A tyrosine stands out among the glutamates and aspartates on one helix of the target, an archease from a candidate division Zixibacteria bacterium. That helix, with the neighbouring strands and loops, formed the site for a 90-residue minibinder.

Target sequence: MKKYEYDDSVAIGDCAYHAFGQTLEELFVNAGLAATECMVDPDTVDADQEQEIELSADSESNLLYEWLEEIVYLKDAEDIFLTDFQIEFLDGNKKLRAKARGEKINPQKHGIKADVKAVTMYRFDLKKTEEGWEAFIVLDL

Starting binder sequence: MKVLKRFFKFPRVRRAFRAVEKAFDKNGISQEDRARVYAQVDREIEEMLRRNAGEPEIRLANLAIHILIMVAKRFIRKVRRANGLPPDPQ

In silico complex, binder last:
């Protein structure tokens, strides 16, 4: 099972992708990795700093939305790209606690791609499948 | 900052505002300069609202957060450059 797959047919100037996982944790990790790869070549990003994340939402789909918005927020507010995630789901998957690792942005080191402004709600979808979980995401550049 | 305050009902917006204020404190940004930054933030949010008419309020709030942080960071980089400091404090 691939982790994520970009969809270039959706809109010029946005970053759209499918993310996959056998578990909900795996899906969130892979969706987060895909968001980071929209912004930077992950091979240039070391995992030497850690952020702690705690989020709540009223559904798994809304929790995924909040998860991706948090990655974008931390990139803006803490100047960090995140590439390594450990996630614990609580309260029937309506809450998560996570440790996210990455590196302070260094334009001389990192292969910078696009700047992500926010996560859109355009065709935002999270569903349980026979093989696990699948999501469709469009990021606003 | 009248337009930005429209979004203060969202906890993530308040968190972003506190982070910006902390960065301003760290860099000795005067209240007069902060007022100018927040006026620019309001202008950019107004333009964003025009381009995104009909979008859910939470999405507009997240776009406003991005604007707030980016405008504040541009200003801080400008001040640091004027003082002979690196553009991004650590």
């Amino acid at each position: 099972m691939k982790k994520y797959e970009y969809d270039d047919s959706v809109a010029i100037g946005d970053c759209a992708y499918h993310a996959f996982g056998q578990t909900l944790e795996e899906l969130f990790v892979n969706a987060g990795l895909a968001a980071t790869e929209c912004m930077v070549d992950p091979d240039t990003v070391d995992a030497d700093q850690e952020q702690e994340i705690e989020l709540s939402a009223d559904s798994e789909s809304n929790l995924l939305y909040e998860w991706l918005e948090e990655i974008v927020y931390l990139k803006d507010a803490e100047d960090i790209f995140l590439t390594d995630f450990q996630i614990e789901f609580l309260d029937g998957n309506k809450k998560l606690r996570a440790k996210a690792r990455g590196e302070k942005i260094n334009p001389q080191k990192h292969g910078i791609k696009a700047d992500v402004k926010a996560v859109t709600m355009y065709r935002f979808d999270l569903k349980k499948t026979e093989e696990g979980w699948e999501a469709f995401i469009v990021l606003d550049l | 900052m009248k337009v930005l305050k429209r979004f203060f009902k969202f906890p993530r917006v308040r968190r972003a505002f506190r982070a910006v204020e902390k960065a301003f404190d760290k860099n000795g940004i005067s209240q007069e300069d902060r007022a100018r930054v927040y006026a620019q933030v309001d202008r950019e949010i107004e333009e964003m609202l025009r381009r995104n008419a009909g979008e859910p309020e939470i999405r507009l709030a997240n776009l406003a957060i991005h604007i707030l942080i980016m405008v504040a960071k541009r200003f801080i980089r400008k001040v640091r450059r004027a003082n002979g400091l690196p553009p991004d404090p650590q």

The binder's second helix faced the target's Glu66, Glu70 and Tyr73, while its fourth helix ran across the site from Met121 and Asp140 to Asp76 and Asp79. All structures and effects on binding described here came from computer prediction, not from laboratory measurement. Each trial made one edit to the current lead, which at first was the starting design.

## Trial 1: Asn52 to arginine

The edit put arginine in place of Asn52, a residue on the binder's third helix with no lasting target contact. Predicted binding was reduced. Arg52 did form a salt bridge with the target's Asp140, but the binder's Arg59 already paired with that carboxylate, so another positive charge may have had little to offer.

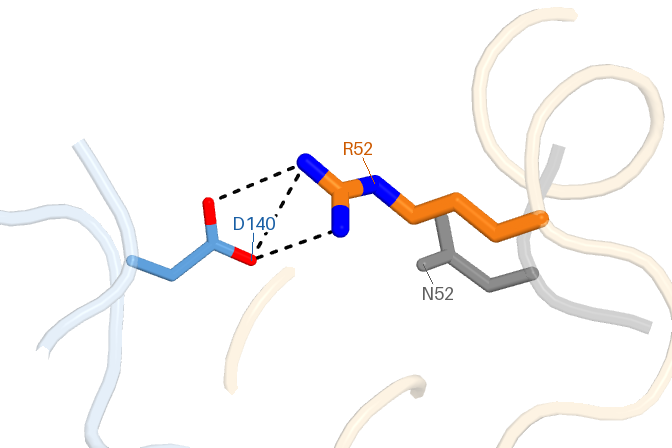
Arginine in place of Asn52 near Asp140, with the old side chain gray, the new one orange and the target's residues blue. Each close-up shows one of several predicted models, with close polar atoms joined by dashes; the text follows the consensus of the predictions, so the two can differ.

## Trial 2: Arg15 to tyrosine

On the binder's second helix, Arg15 formed a salt bridge with the target's Glu70 and lay against Tyr73. Tyrosine in its place was expected to reduce affinity sharply. No reliable binding arrangement emerged, so the new contacts were unknown, though a neutral ring could not have supplied the charge that paired with Glu70.

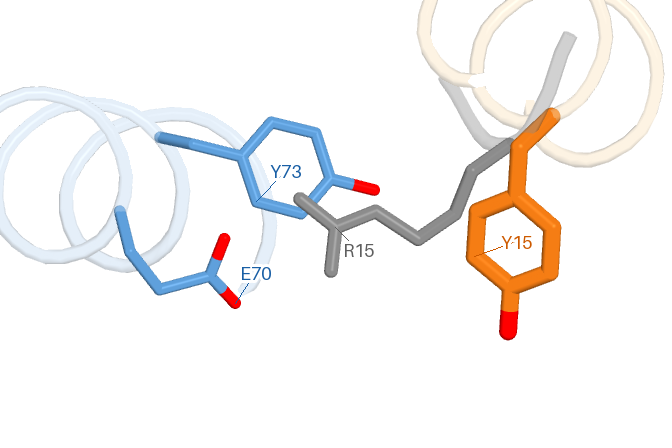
Tyrosine in place of Arg15, with the target's Glu70 and Tyr73.

## Trial 3: Ile69 to tryptophan

Tryptophan went in place of Ile69, which rested on the target's Tyr73, Asp76 and Ala77 from the binder's fourth helix. The variant scored below the current lead. Trp69 kept Asp76 and Ala77 but lost Tyr73, and the binder's Arg12 lost its salt bridge with Glu70. The large ring probably fitted this spot less well than compact isoleucine.

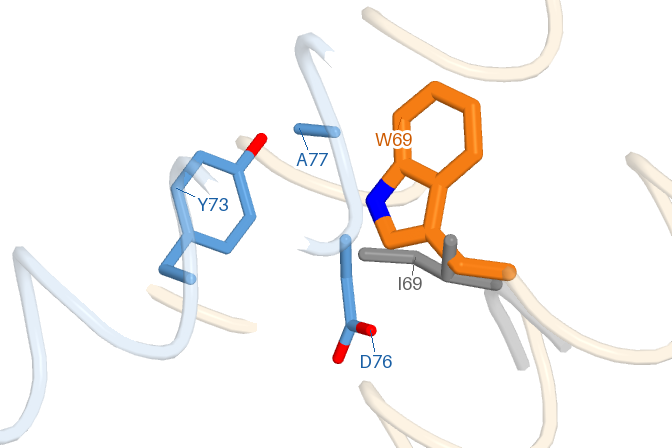
Tryptophan in place of Ile69, with the target's Tyr73, Asp76 and Ala77.

## Trial 4: Ile58 to glutamate

Ile58, early in the binder's fourth helix, only grazed the target's Tyr65, Glu66 and Met121. Glutamate in its place was predicted to be very harmful. The new carboxylate sat close to Glu66, and the salt bridge from the binder's Arg12 to Glu70 disappeared. Repulsion between like charges was the likely cause.

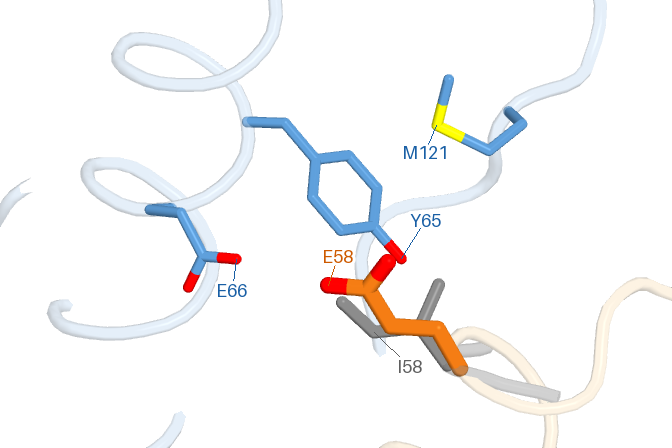
Glutamate in place of Ile58, with the target's Tyr65, Glu66 and Met121.

## Trial 5: Arg15 to lysine

This trial put lysine in place of Arg15, the binder's partner for the target's Glu70 and Tyr73. Predicted binding was greatly reduced. Yet Lys15 kept the salt bridge and the contact with the ring. Elsewhere on the binder, Ile65 came away from Tyr73 and Ile58 settled against the target's Tyr65. These changes did not readily explain so large a loss. Arginine's flat, broad guanidinium group may have suited a carboxylate beside an aromatic ring better than lysine's small amine.

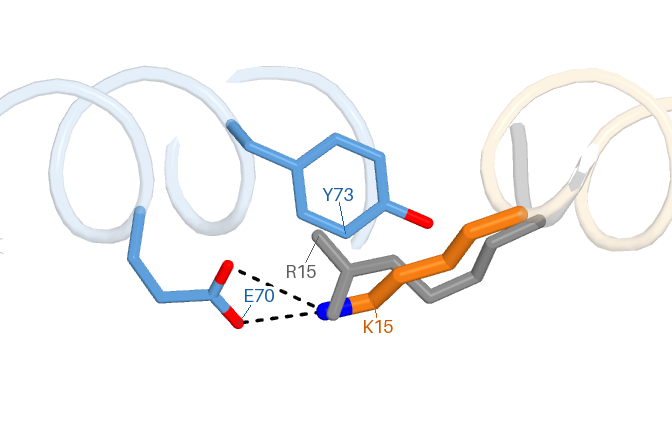
Lysine in place of Arg15, with the target's Glu70 and Tyr73.

## Trial 6: Arg59 to lysine

From the binder's fourth helix, Arg59 leaned on the target's Thr120 and made a salt bridge with Asp140. Lysine in its place was predicted to be harmless, with no clear gain, and was not carried forward. Lys59 kept those contacts and also packed against Asp140. The binder's Ile58 and Leu63 gained contact with the target's Tyr65 and Lys117, respectively, while the binder's Asn62 lost its hydrogen bond to Glu69. This position evidently did not depend on the guanidinium group.

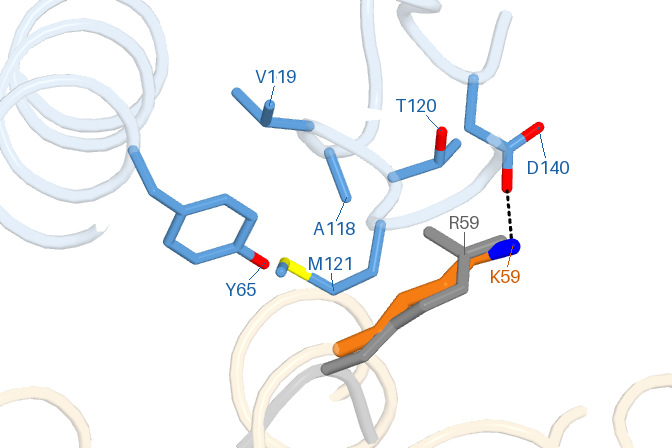
Lysine in place of Arg59, with target residues including Thr120 and Asp140.

## Trial 7: Arg12 to threonine

Threonine was tried in place of Arg12, which reached from the binder's second helix to pair with the target's Glu66 and Glu70 and lie along Glu69. The variant scored far below the current lead. Thr12 held no consistent contact with the target, presumably because it lacked the length and charge to engage this acidic cluster.

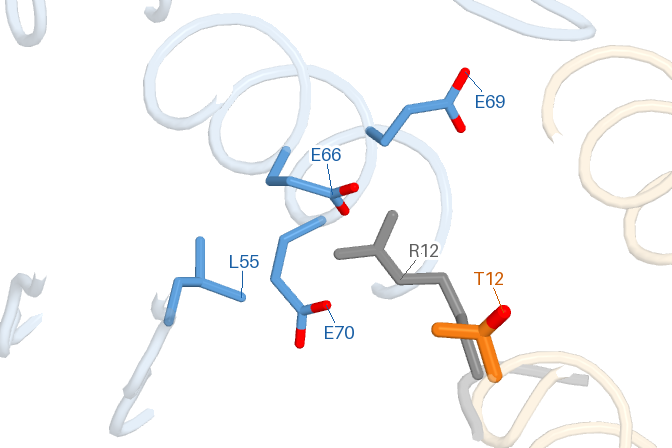
Threonine in place of Arg12, with the target's Glu66, Glu69 and Glu70.

## Trial 8: Met70 to arginine

Met70, on the binder's fourth helix, just brushed the target's Asp76. Arginine in its place was expected to reduce affinity substantially. Arg70 found no stable partner, and the binder shifted on the target. Its Arg59 lost the salt bridge with Asp140, its Asn62 the hydrogen bond to Glu69, and its Leu63 the contact with Ala118. Methionine may have helped seat the helix in a way its slight contact did not reveal.

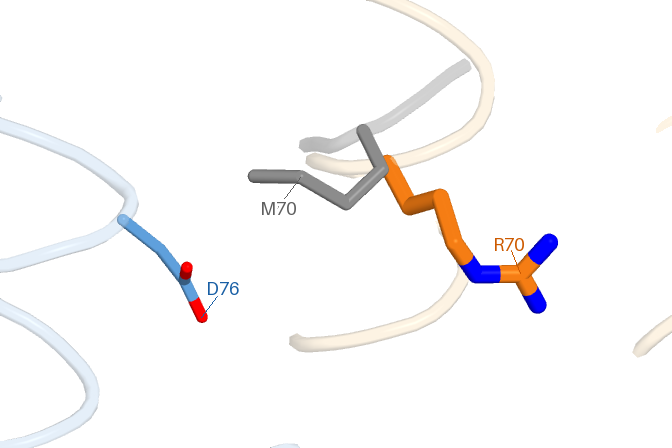
Arginine in place of Met70, with the target's Asp76.

## Trial 9: Arg15 to glutamate

The edit was glutamate in place of Arg15, which paired with the target's Glu70 and rested on Tyr73. It was predicted to be severely harmful. The variant had no dependable placement on the target. Reversing the charge would have set one carboxylate against another at Glu70, probably adding repulsion to the loss of arginine.

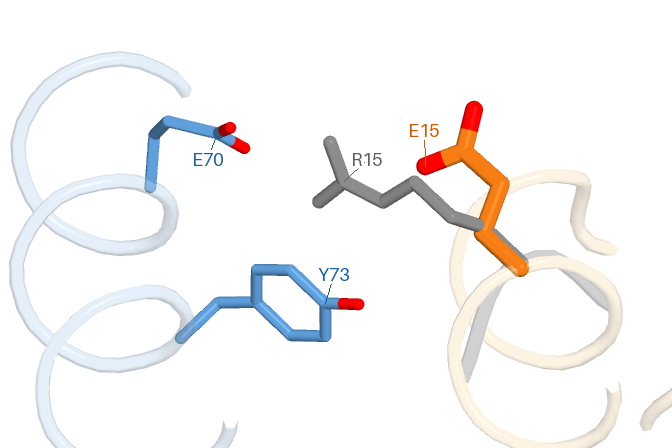
Glutamate in place of Arg15, laid onto the earlier design's pose, with the target's Glu70 and Tyr73.

## Trial 10: Ile58 to arginine

Arginine went in place of Ile58, which made only glancing contact with the target's Tyr65, Glu66 and Met121. This edit was expected to enhance affinity, and the variant became the current lead.

Arg58 formed a salt bridge with Glu66, donated a hydrogen bond to the target's Asn62, and packed against Tyr65 and Met121. The binder's Arg12 gained contact with Tyr73, although the binder's own Asn62 lost its hydrogen bond to Tyr65. Arginine probably suited both sides of this spot, offering a long stem to the hydrophobic neighbours and a positive tip where glutamate had met a like charge.

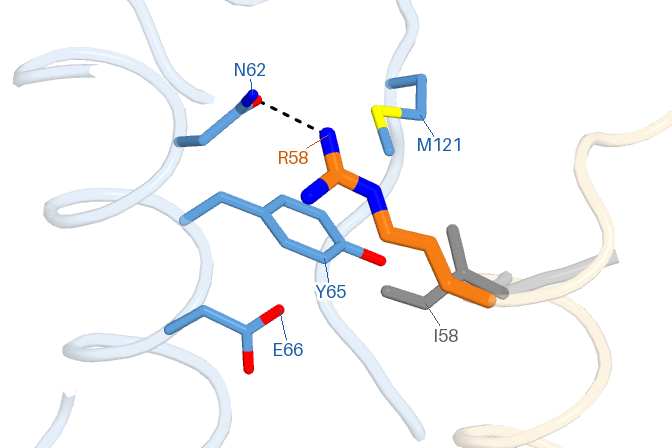
Arginine in place of Ile58, with the target's Asn62, Tyr65, Glu66 and Met121.

## Trial 11: Arg15 to leucine

With Arg58 carried forward, leucine was put in place of Arg15, which still engaged the target's Glu70 and Tyr73. Predicted binding was much reduced. Leu15 lay against the ring but could not pair with Glu70. The binder's Asn62 and His66 gained hydrogen bonds to Tyr65 and Asp115, respectively, while its Arg59 lost one that the current lead made to the backbone of Val119. Hydrophobic contact alone was apparently no substitute for arginine.

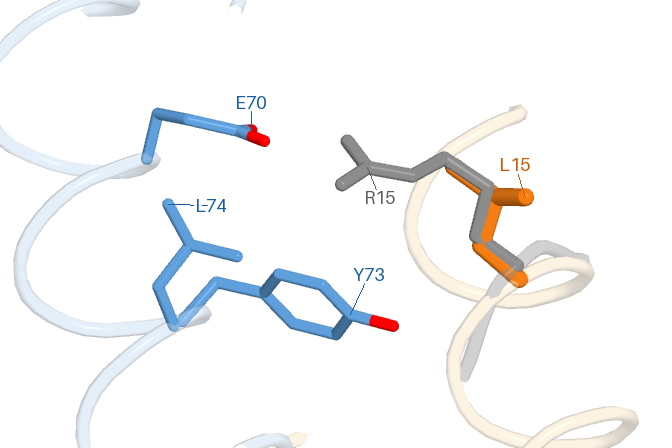
Leucine in place of Arg15, with the target's Glu70, Tyr73 and Leu74.

## Trial 12: Arg15 to histidine

Histidine in place of Arg15 changed the same link to the target's Glu70 and Tyr73. The variant scored far below the current lead. His15 made no salt bridge and scarcely reached Tyr73. Being shorter and mostly uncharged at neutral pH, it probably could fill neither of arginine's roles.

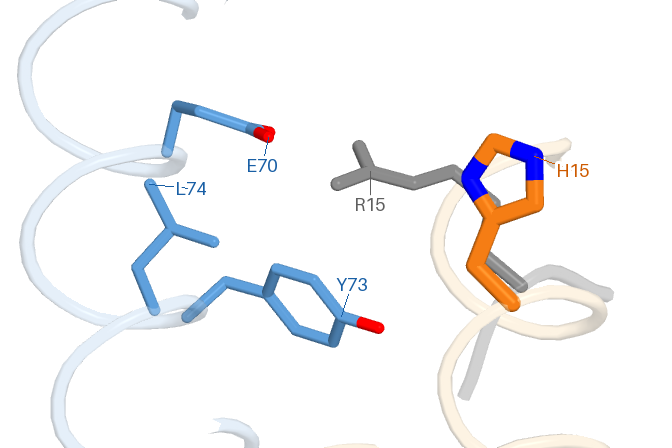
Histidine in place of Arg15, with the target's Glu70, Tyr73 and Leu74.

## Trial 13: Ile65 to tyrosine

Ile65, midway along the binder's fourth helix, pressed against the target's Tyr73. Tyrosine in its place was expected to reduce affinity markedly. The new ring kept that contact and added a hydrogen bond to Glu69, but the binder's Arg59 lost its salt bridge with Asp140 and its Met70 came away from Asp76. The extra bulk may have disturbed the helix's fit enough to outweigh the local gain.

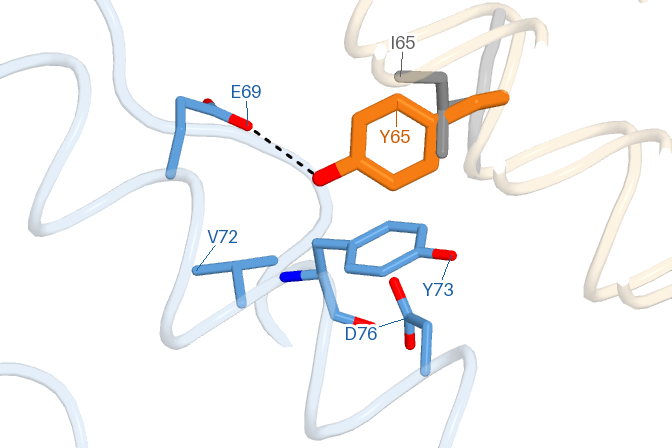
Tyrosine in place of Ile65, with the target's Glu69, Val72, Tyr73 and Asp76.

## Trial 14: Lys73 to alanine

Alanine was tried in place of Lys73, farther along the binder's fourth helix, whose amine formed a salt bridge with the target's Asp79 and a hydrogen bond to the backbone of Asp76. Predicted binding was strongly reduced. Ala73 had no persistent target contact. The binder's Asn62 regained its hydrogen bond to Tyr65, while its Arg59 lost the one to Val119. Lysine had probably anchored this end of the interface.

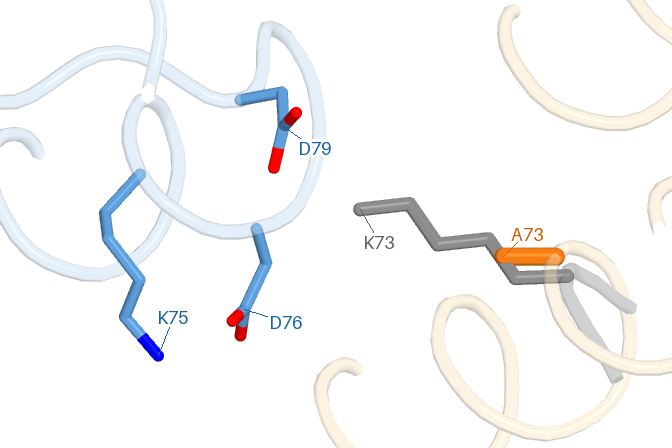
Alanine in place of Lys73, with the target's Lys75, Asp76 and Asp79.

## Trial 15: Arg58 to valine

The binder's Arg58 paired with the target's Glu66, hydrogen-bonded to the target's Asn62 and lay against Tyr65 and Met121. Valine in its place was predicted to be harmful. Val58 only skimmed Tyr65 and Met121, much as isoleucine had. The binder's Arg12 lost contact with Tyr73, while the binder's Asn62 recovered its bond to Tyr65. The result supported the inference that reach and positive charge mattered here.

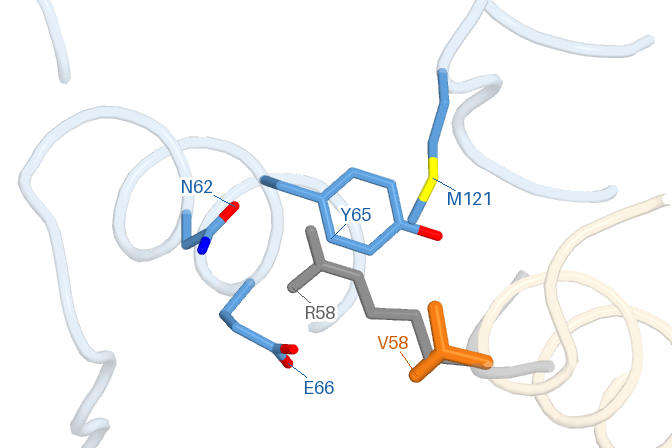
Valine in place of Arg58, with the target's Asn62, Tyr65, Glu66 and Met121.

## Trial 16: Ile69 to arginine

The edit put arginine in place of Ile69, the binder residue seated on the target's Tyr73, Asp76 and Ala77. The variant scored far below the current lead. Its position on the target could not be predicted with confidence. Despite the nearby aspartate, the results with arginine and tryptophan together suggested that this spot preferred a modest hydrophobic side chain.

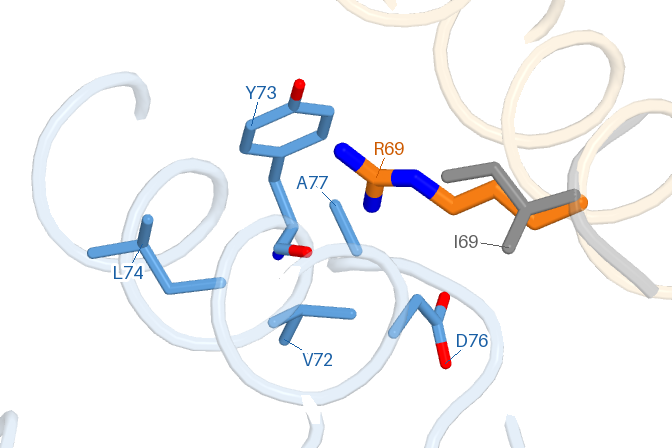
Arginine in place of Ile69, laid onto the earlier design's pose, with target residues including Tyr73, Asp76 and Ala77.

## Trial 17: Arg59 to tyrosine

Tyrosine went in place of the binder's Arg59, which paired with the target's Asp140, touched Thr120 and hydrogen-bonded to the backbone of Val119. Predicted binding was improved, and this variant became the current lead.

Tyr59 lay across Ala118, Val119, Thr120 and Asp140, and formed a hydrogen bond to Asp140. The binder's His66 gained a hydrogen bond to Asp115, and its Asn62 switched from bonding with Glu69 to bonding with Tyr65. Arginine and lysine had fared alike here, so the gain probably came from the ring's broader packing, with the hydroxyl still giving Asp140 a polar partner.

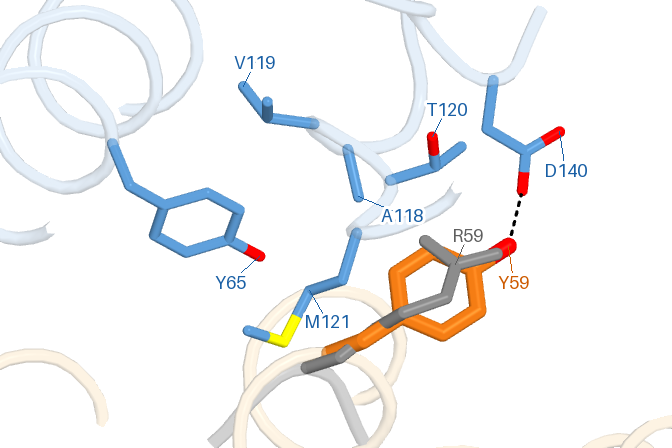
Tyrosine in place of Arg59, with target residues including Ala118, Val119, Thr120 and Asp140.

## Trial 18: Arg12 to tyrosine

In the current lead, the binder's Arg12 paired with the target's Glu66 and Glu70, hydrogen-bonded to the backbone of Glu66 and rested on Glu69 and Tyr73. Tyrosine in its place was predicted to be very harmful. Tyr12 made no sustained contact. The binder's Arg58 also lost its hydrogen bond to the target's Asn62, and its Tyr59 no longer packed against Asp140. As with threonine, a neutral side chain seemed unable to hold the glutamate cluster.

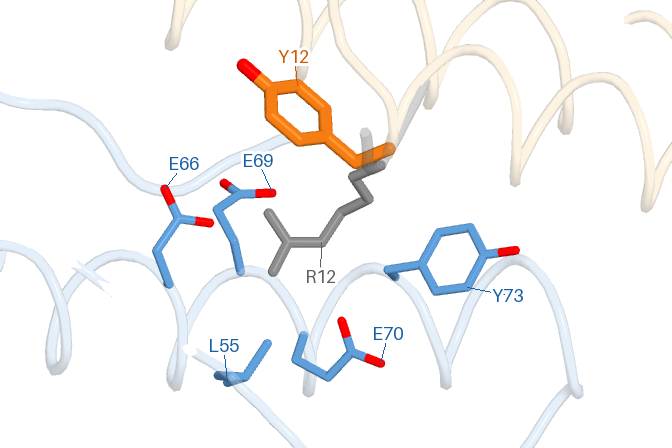
Tyrosine in place of Arg12, with target residues including Glu66, Glu69, Glu70 and Tyr73.

## The final design and the target's preferences

The best design came from trial 17 and carried arginine in place of Ile58 and tyrosine in place of Arg59. Its predicted binding was greatly improved over the start, and its interface was modelled with confidence.

Final binder sequence: MKVLKRFFKFPRVRRAFRAVEKAFDKNGISQEDRARVYAQVDREIEEMLRRNAGEPERYLANLAIHILIMVAKRFIRKVRRANGLPPDPQ

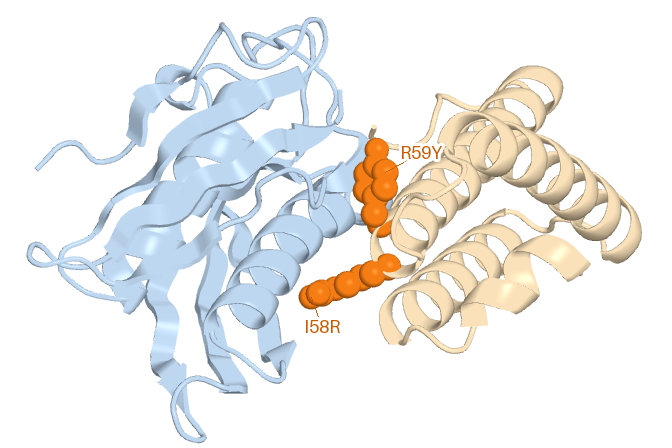
The whole final complex, with the target pale blue, the binder pale orange and the side chains that differ from the start as orange spheres.

The predictions favored long, positively charged side chains facing the target's acidic helix and the adjoining loop: the binder's Arg12 at Glu66 and Glu70, Arg15 at Glu70 and Tyr73, Arg58 at Glu66, and Lys73 at Asp79. At position 15, even lysine was a poor substitute.

Around the target's Tyr73, they favored compact hydrophobic side chains, the binder's Ile65 and Ile69. At binder position 59 they preferred tyrosine, which could cover the surface from Ala118 to Thr120 and still hydrogen-bond to Asp140. The binder's Pro56, Asn62, Leu63 and His66 also contributed contacts but were never varied.

The predictions argued against acidic residues facing Glu66 or Glu70, against short or neutral replacements for the positively charged anchors, and against bulkier side chains at binder positions 65 and 69. Nor did they favor positive charge everywhere on this acidic site: arginine at binder positions 52, 69 and 70 reduced predicted binding, even where it formed a new salt bridge.